A glutamate on a helix of our target, a phage tail assembly protein from Arcobacteraceae, sat where both chains of the starting antibody Fv could reach it. Around it lay other acidic residues and a stretch of hydrophobic helical surface.

Here is the target: MSNTVKLKAKLDDVIIELEGELKVGGKPVSKIIMRQPLIKDIKLVNHIEDEIENNATLIANLTGHTVEEIESLPTHIFEALIEGLQSFQSSKEVMS

And here is the starting antibody: VH: EVQLVESGGGLVQPGGSLRLSCAASGFTIDDNRIHWVRQAPGKGLEWVASILAILGSTYYADSVKGRFTISADTSKNTAYLQMNSLRAEDTAVYYCARSNFIVFGGPFDYWGQGTLVTVSS VL: DIQMTQSPSSLSASVGDRVTITCRASQSGSYFAAWYQQKPGKAPKLLIYSNSKLQSGVPSRFSGSRSGTDFTLTISSLQPEDFATYYCQQSYKSFRYTFGQGTKVEIK

Computed backbone of the complex, before any changes:
Amino acid sequence: MSNTVKLKAKLDDVIIELEGELKVGGKPVSKIIMRQPLIKDIKLVNHIEDEIENNATLIANLTGHTVEEIESLPTHIFEALIEGLQSFQSSKEVMS
Amino acid sequence: EVQLVESGGGLVQPGGSLRLSCAASGFTIDDNRIHWVRQAPGKGLEWVASILAILGSTYYADSVKGRFTISADTSKNTAYLQMNSLRAEDTAVYYCARSNFIVFGGPFDYWGQGTLVTVSS
Amino acid sequence: DIQMTQSPSSLSASVGDRVTITCRASQSGSYFAAWYQQKPGKAPKLLIYSNSKLQSGVPSRFSGSRSGTDFTLTISSLQPEDFATYYCQQSYKSFRYTFGQGTKVEIK
């Protein structure tokens, strides 16, 4: 029997809402919106061997911020963005 | 449910070869990174090799580079570890594990139960 | 290679004790740690990821934290089923993964 995958696609962006005022690139930001990554997005960063730089560059591309802006975030915000990336894969379920 | 099942372990003489298999179910290996981790008797965990099959990217620990080859057959949803030029120090239980293909450096969230490789005269 | 040094390498404790295991990275290039539990004859099981996040199905008595290059796993009240060996894991550069040498937790 072949393995059949029926995906329940989750098309929503990941939204990290910020309590208080945070400036990103000198502009106040109340939330960071991260779109679902495409395989092309993963391919673009696959040559980056540093873990932090790899993930920050992917997040930058998905959020429309610069890498410097992403790397300058408070650590708990950066960790929330990493959790958001992981959630895109966790929405892919194998369904029969 | 997510499962990984290793097979192909056994007794082999030094200098011999062996191929391990890691059959995945409940997810596709295309959408994941697959890792081999070994544990010598009474010792700790040692990462061996990784593959990101959708991009064809492979990575190896220095201790096995040039001797081991990780590969994947996405049509069979199975990863492989080809082990050549085996040495006594390669004796271990070999586990396969997966991680998120999107996040680089993420944790190994599911592991198989392992297969024993014994390299002995 | 990044060195991951766990301490202690073994400990004896009683049920109900607070247990702390530390993993120190040799360089400040690693950002995230994961923690695994392994019982004899079994595969490792993920407990903590991203330094402090609890894997689904893991009891809340387990927690993790980071301070600089020190990563800590804490069991707030040790239970009989927690006697096992614990490993930390990190990746650093060049797509390499490194495990600590392990900490064996035994009942006193």

Every structure was predicted, and every verdict on binding was computed from those models rather than measured. I'll call antibody residues heavy or light, numbered sequentially along each chain; residues without either label belong to the target. Each candidate was made from the parent, the best design up to that point.

## Candidate 1

Introduced into the starting antibody, heavy F101H + light F95Y was a neutral change for predicted binding. Heavy Phe101 had rested against Ile39 and Gln89, and light Phe95 against Ile48 and Glu49. Their more polar replacements only grazed the target, which suggests that neither phenylalanine was essential.

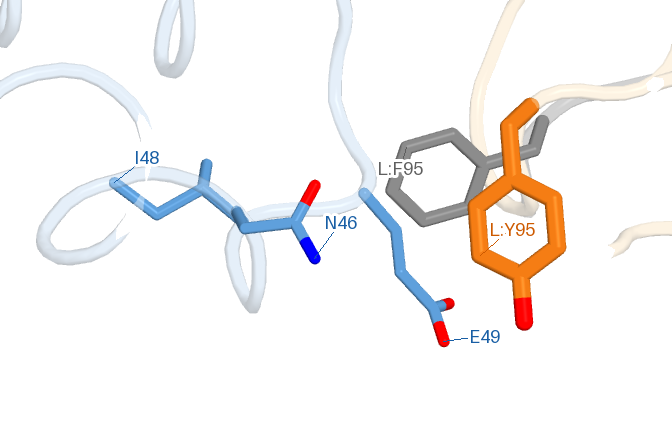
Light F95Y is shown with the old side chain gray, the new one orange, and target Asn46, Ile48 and Glu49 blue. Each close-up shows one of several predicted models, with close polar atoms joined by dashes; some don't hold up in repeat predictions, and the text doesn't count them.

## Candidate 2

When heavy S57D + heavy I102Y was introduced, the modelled complex was about as tight as before. Heavy Asp57 kept the serine's hydrogen bond to Asn46. In CDR-H3, heavy Tyr102 covered Pro37, Ile42 and Phe88 as isoleucine had, but missed Leu85.

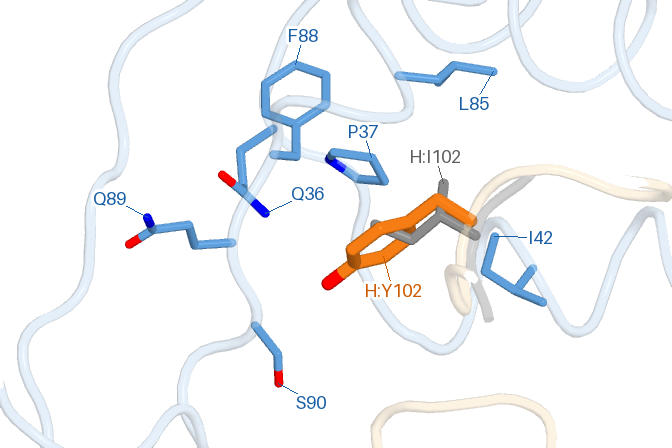
Heavy I102Y is shown among target Pro37, Ile42, Leu85 and Phe88.

## Candidate 3

With heavy N32S + light Y31L, the antibody was predicted to bind much as before. Light Leu31 kept the tyrosine's contact with Ile52 and added Phe78. The shorter heavy Ser32 lost a hydrogen bond to Gln89, and heavy Phe101 let go of that residue too, so gains and losses may have cancelled.

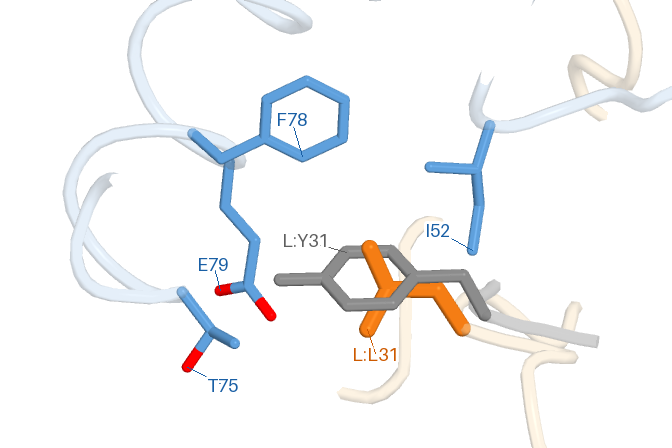
Light Y31L appears with target Ile52, Thr75, Phe78 and Glu79.

## Candidate 4

Let's talk about heavy I102Y + heavy F104L. It left predicted binding essentially unchanged. This time heavy Tyr102 retained the isoleucine's contacts, reached Gln89 and hydrogen-bonded to Lys92, without evident benefit. Heavy Leu104, like the phenylalanine, lay against Glu51 and Asn54 and bonded to Asn55 through its backbone.

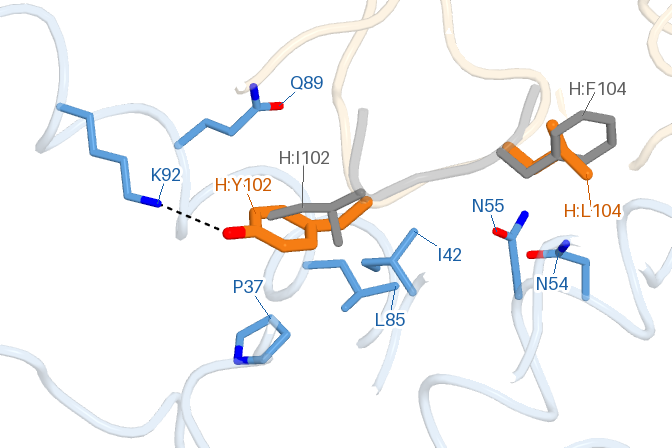
Heavy I102Y + heavy F104L is drawn with target Pro37, Ile42, Asn54, Asn55 and Lys92.

## Candidate 5

For predicted binding, heavy D31E + heavy Y59F was inconsequential. Heavy Glu31 preserved the negative charge in CDR-H1, and with it the salt bridge to Lys92. Heavy Tyr59 had only brushed Asn46, so there was probably little to lose with its hydroxyl.

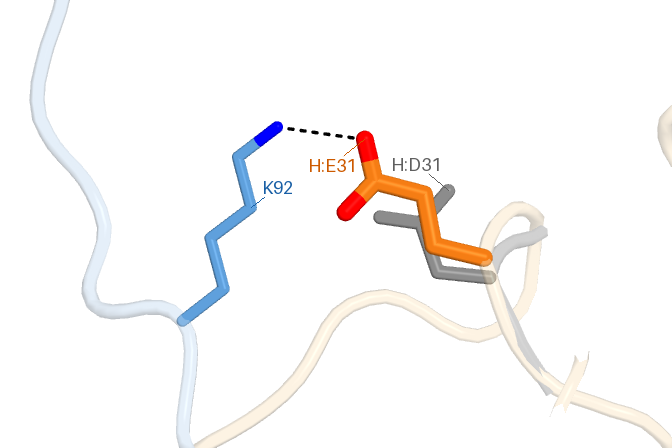
Heavy D31E is shown beside target Lys92.

## Candidate 6

Heavy D31I + light Y49A proved neutral for computed binding. Heavy Ile31 kept a backbone hydrogen bond to Gln89 but could not pair with Lys92. Light Ala49, in the framework, gave up a glancing contact with Gln86, and light Lys53 lost its salt bridge to Glu83. Both salt bridges looked dispensable, and the starting antibody remained the parent.

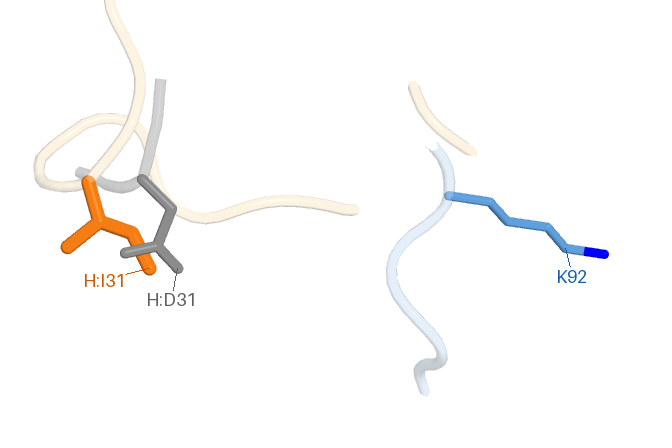
Heavy D31I is shown beside target Lys92.

## Candidate 7

When heavy I102W + light F95G was introduced, the predicted complex was far tighter, and this became the parent. Heavy Trp102 kept the isoleucine's contacts with Pro37, Ile42 and Leu85 and exchanged Phe88 for Leu38. A broad indole plausibly filled that hydrophobic patch more completely.

Meanwhile, light Gly95 gave up the packing against Ile48 and Glu49, and heavy Asn100 and heavy Phe101 lost their hydrogen bonds to Gln89. Glycine may have let CDR-L3 relax, so we can't hand all the credit to tryptophan.

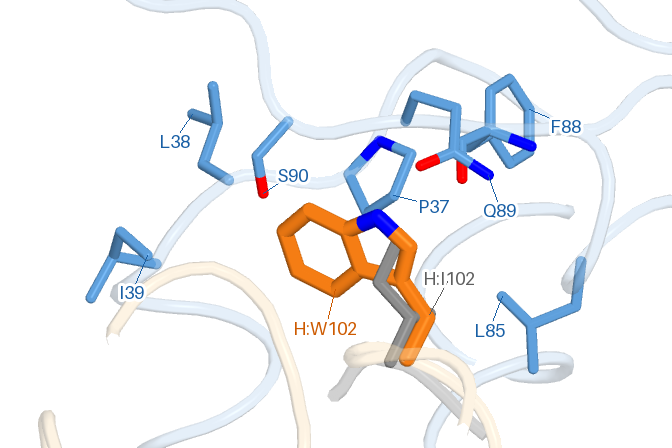
Heavy I102W appears among target Pro37, Leu38, Leu85 and Phe88.

## Candidate 8

With heavy R33F + heavy N100Y, the antibody was predicted to bind far more loosely. In the parent, heavy Arg33 skimmed Ile42, while heavy Asn100 sat against Gln86 and hydrogen-bonded to its backbone. The candidate could not be placed reliably on the target, so crowding by the new rings is only a guess.

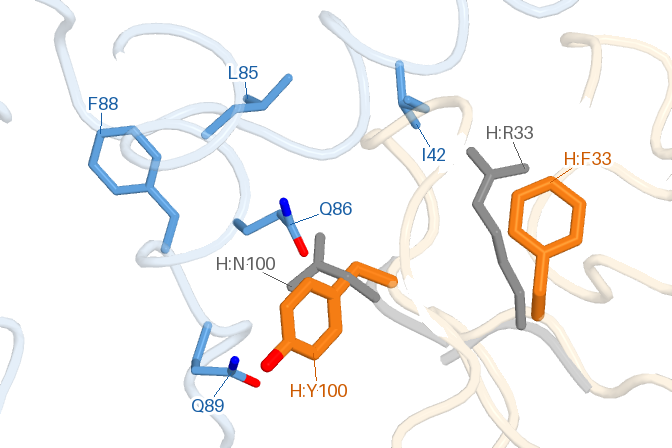
Heavy R33F + heavy N100Y is laid onto the parent's pose, near target Ile42, Gln86 and Gln89.

## Candidate 9

Now consider heavy F104R + light S91D. It hurt predicted binding. Heavy Arg104 kept the phenylalanine's contacts and added hydrogen bonds to the backbones of Asn46 and Ile48. But where light Ser91 had hydrogen-bonded to Glu51, aspartate put one negative charge beside another. That repulsion may have outweighed anything arginine offered. Heavy Asp31 also lost its salt bridge to Lys92.

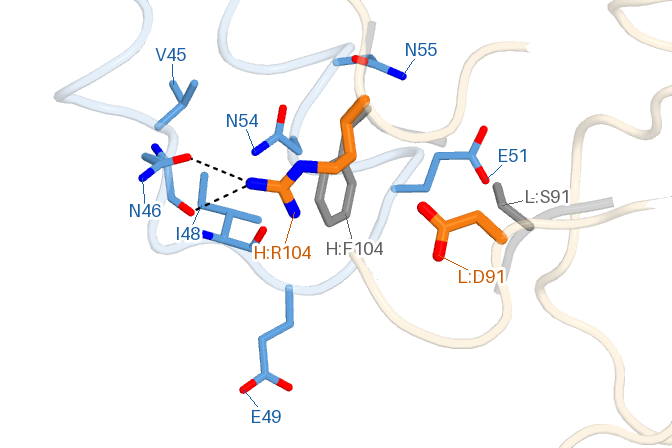
Heavy F104R + light S91D is drawn with target Asn46, Ile48, Glu51 and Asn55.

## Candidate 10

For predicted binding, heavy F101M + heavy F104R was beneficial, and both mutations were carried into a new parent. Heavy Met101 lost the ring's contact with Ile39 and merely brushed Ile42. Heavy Arg104 did what phenylalanine could not, forming a salt bridge with Glu51 and hydrogen bonds to the backbones of Ile48 and Glu49.

With light Ser91 still in place, light Tyr92 and light Gly95 also gained backbone hydrogen bonds to Glu51. This polar network seems the likeliest explanation, although arginine was never tested alone.

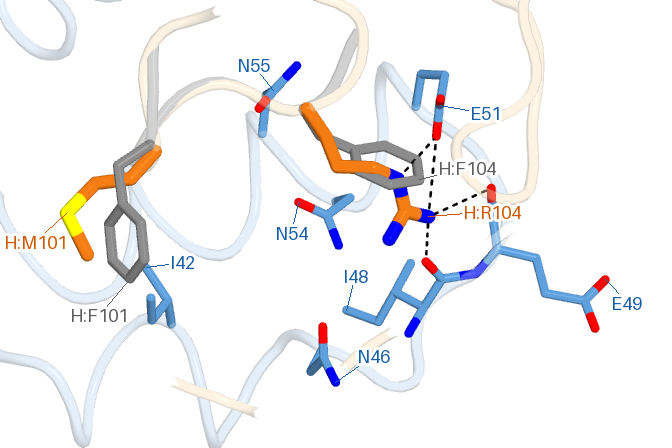
Heavy F101M + heavy F104R is shown with target Ile42, Ile48, Glu49 and Glu51.

## Candidate 11

Introduced into this parent, heavy W102L + light R96I was a large setback for predicted binding. Heavy Trp102 had by now spanned Pro37, Leu38, Ile42, Leu85 and Phe88, and hydrogen-bonded to the Phe88 backbone. Leucine lost Leu38, Leu85 and that bond, suggesting it was too small for the patch. Light position 96 hardly met Glu51 in either form, but light Tyr92 lost its bond there, so both mutations may have mattered.

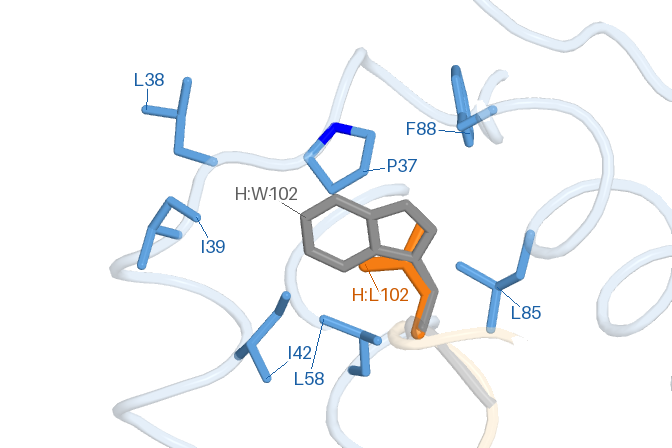
Heavy W102L appears among target Pro37, Leu38, Ile42, Leu85 and Phe88.

## Candidate 12

When light Y31M + light G95Y was introduced, the modelled complex was weaker. Light Met31 reached beyond Ile52 to Thr75 and Phe78. However, light Tyr95 lost the glycine's backbone bond to Glu51, and the heavy Arg104 salt bridge went too. A bulky ring in this loop may have disturbed the network.

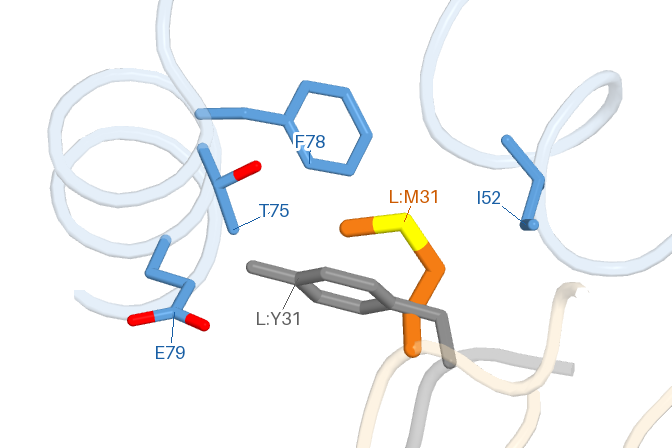
Light Y31M is drawn with target Ile52, Thr75, Phe78 and Glu79.

## Candidate 13

With light F32V + light G95S, the antibody was expected to bind about as before, and the parent stayed. Light Val32 lost the ring's contacts with Phe78 and Ile82, apparently at little cost. Light Ser95 preserved the backbone bond to Glu51 that tyrosine had lost, consistent with a preference for something small.

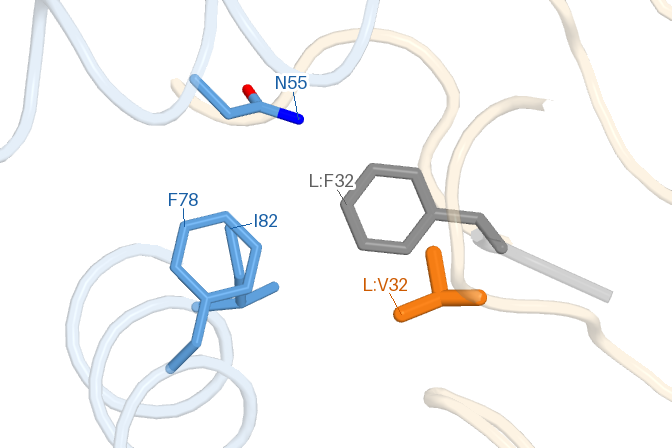
Light F32V is shown near target Asn55, Phe78 and Ile82.

## Candidate 14

Let's turn to heavy G105L + light S91K. It badly hurt predicted binding. Heavy Leu105 pressed against Glu51 and Ile52, where glycine had scarcely reached the target, and light Lys91 replaced the serine's hydrogen bond to Glu51 with a salt bridge. Light Tyr92 lost its backbone bond, but the contacts don't explain so large a drop. Perhaps the larger side chains strained the loops.

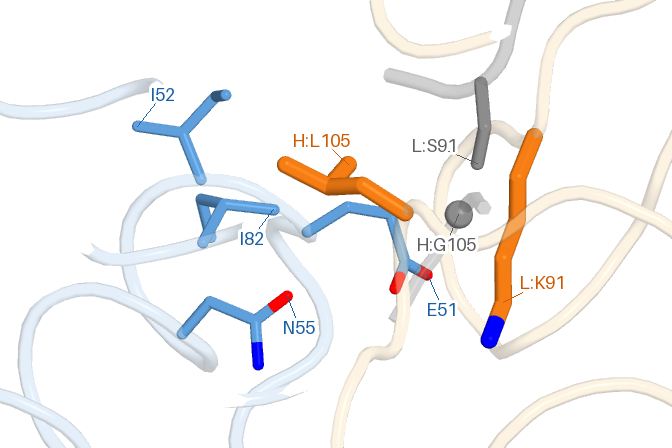
Heavy G105L + light S91K appears with target Glu51, Ile52, Asn55 and Ile82.

## Candidate 15

For computed binding, heavy N100H + heavy R104L was harmful. Heavy His100 reproduced the asparagine's contacts with Gln86. Heavy Leu104 still lay against Glu51 and Asn54, but lost the salt bridge and the bonds to Ile48 and Glu49, while light Tyr92 and light Gly95 released Glu51. That points to the arginine's charged head as the missing piece.

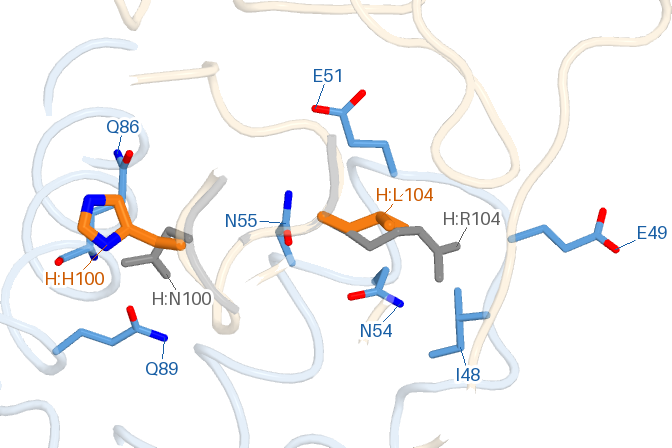
Heavy N100H + heavy R104L is drawn with target Ile48, Glu49, Glu51 and Gln86.

## Candidate 16

Heavy S57R + light S94T was a setback for predicted binding. Heavy Arg57 lost the serine's hydrogen bond to Asn46, and light Thr94 lost backbone bonds to Glu49 and Glu51. Glu51 also lost its salt bridge to heavy Arg104 and its bonds to light Tyr92 and light Gly95. Threonine's branching may have shifted CDR-L3, though either mutation could have been responsible.

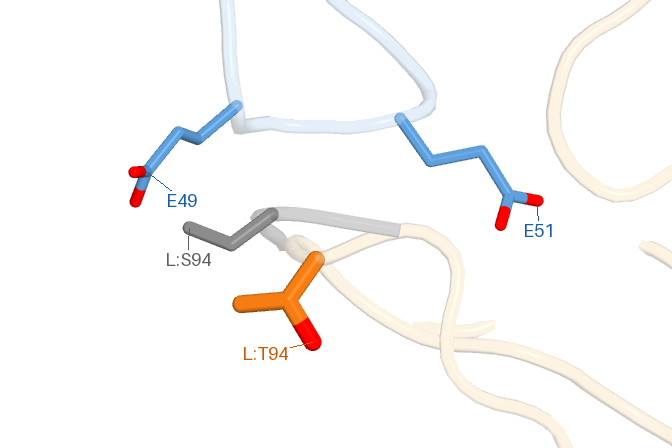
Light S94T is shown beside target Glu49 and Glu51.

## Candidate 17

When heavy I54T + heavy L55F was introduced, the predicted complex was weaker. Heavy Thr54 still met Ile39, but offered it a smaller, more polar surface. Heavy Phe55 kept the leucine's contacts with Ile42 and Lys43 and traded Asn46 for Ile39. These modest shifts in CDR-H2 don't clearly account for the result.

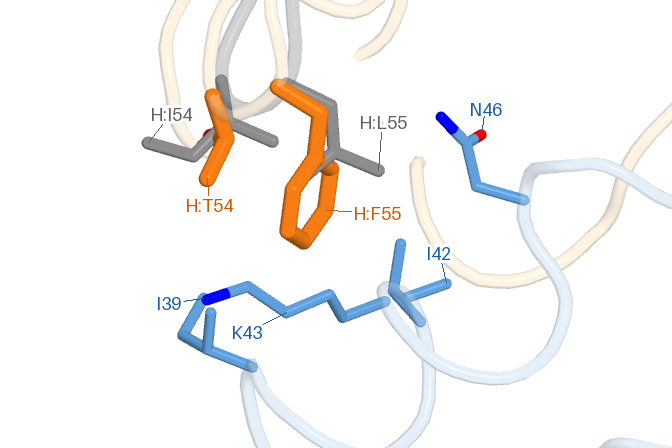
Heavy I54T + heavy L55F appears with target Ile39, Ile42, Lys43 and Asn46.

## What the target wanted

The best design was candidate 10, carrying heavy F101M + heavy I102W + heavy F104R + light F95G. It had a confidently modelled interface and was predicted to bind far better than the start.

Here is its sequence: VH: EVQLVESGGGLVQPGGSLRLSCAASGFTIDDNRIHWVRQAPGKGLEWVASILAILGSTYYADSVKGRFTISADTSKNTAYLQMNSLRAEDTAVYYCARSNMWVRGGPFDYWGQGTLVTVSS VL: DIQMTQSPSSLSASVGDRVTITCRASQSGSYFAAWYQQKPGKAPKLLIYSNSKLQSGVPSRFSGSRSGTDFTLTISSLQPEDFATYYCQQSYKSGRYTFGQGTKVEIK

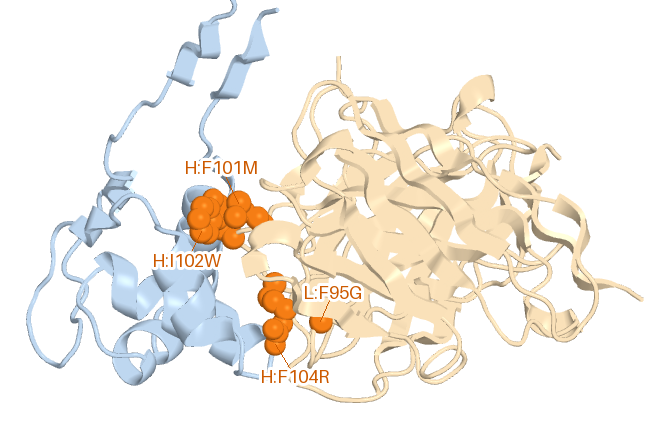
The whole final complex is shown with the target pale blue, the antibody pale orange and the mutated side chains as orange spheres.

So what should we take home? The predictions favored two anchors in CDR-H3, with the caution that mutations always came in pairs. One was tryptophan at heavy 102, spread across Pro37, Leu38, Ile42, Leu85 and Phe88; candidates with tyrosine or leucine there brought no gain. The other was arginine at heavy 104, pairing with Glu51 and bonding to the neighboring target loop.

Around Glu51, they favored small residues that let the antibody backbone approach: serine at light 91 and 94, glycine or serine at light 95, and glycine at heavy 105. They also favored keeping aliphatic side chains at heavy 54 and 55, whereas heavy 31, heavy 101 and light 32 looked tolerant.

The things to avoid were shrinking the tryptophan, removing the arginine's charge, putting large rings at heavy 33 and 100 together, and adding bulk or either charge at light 91, even when it offered a new salt bridge.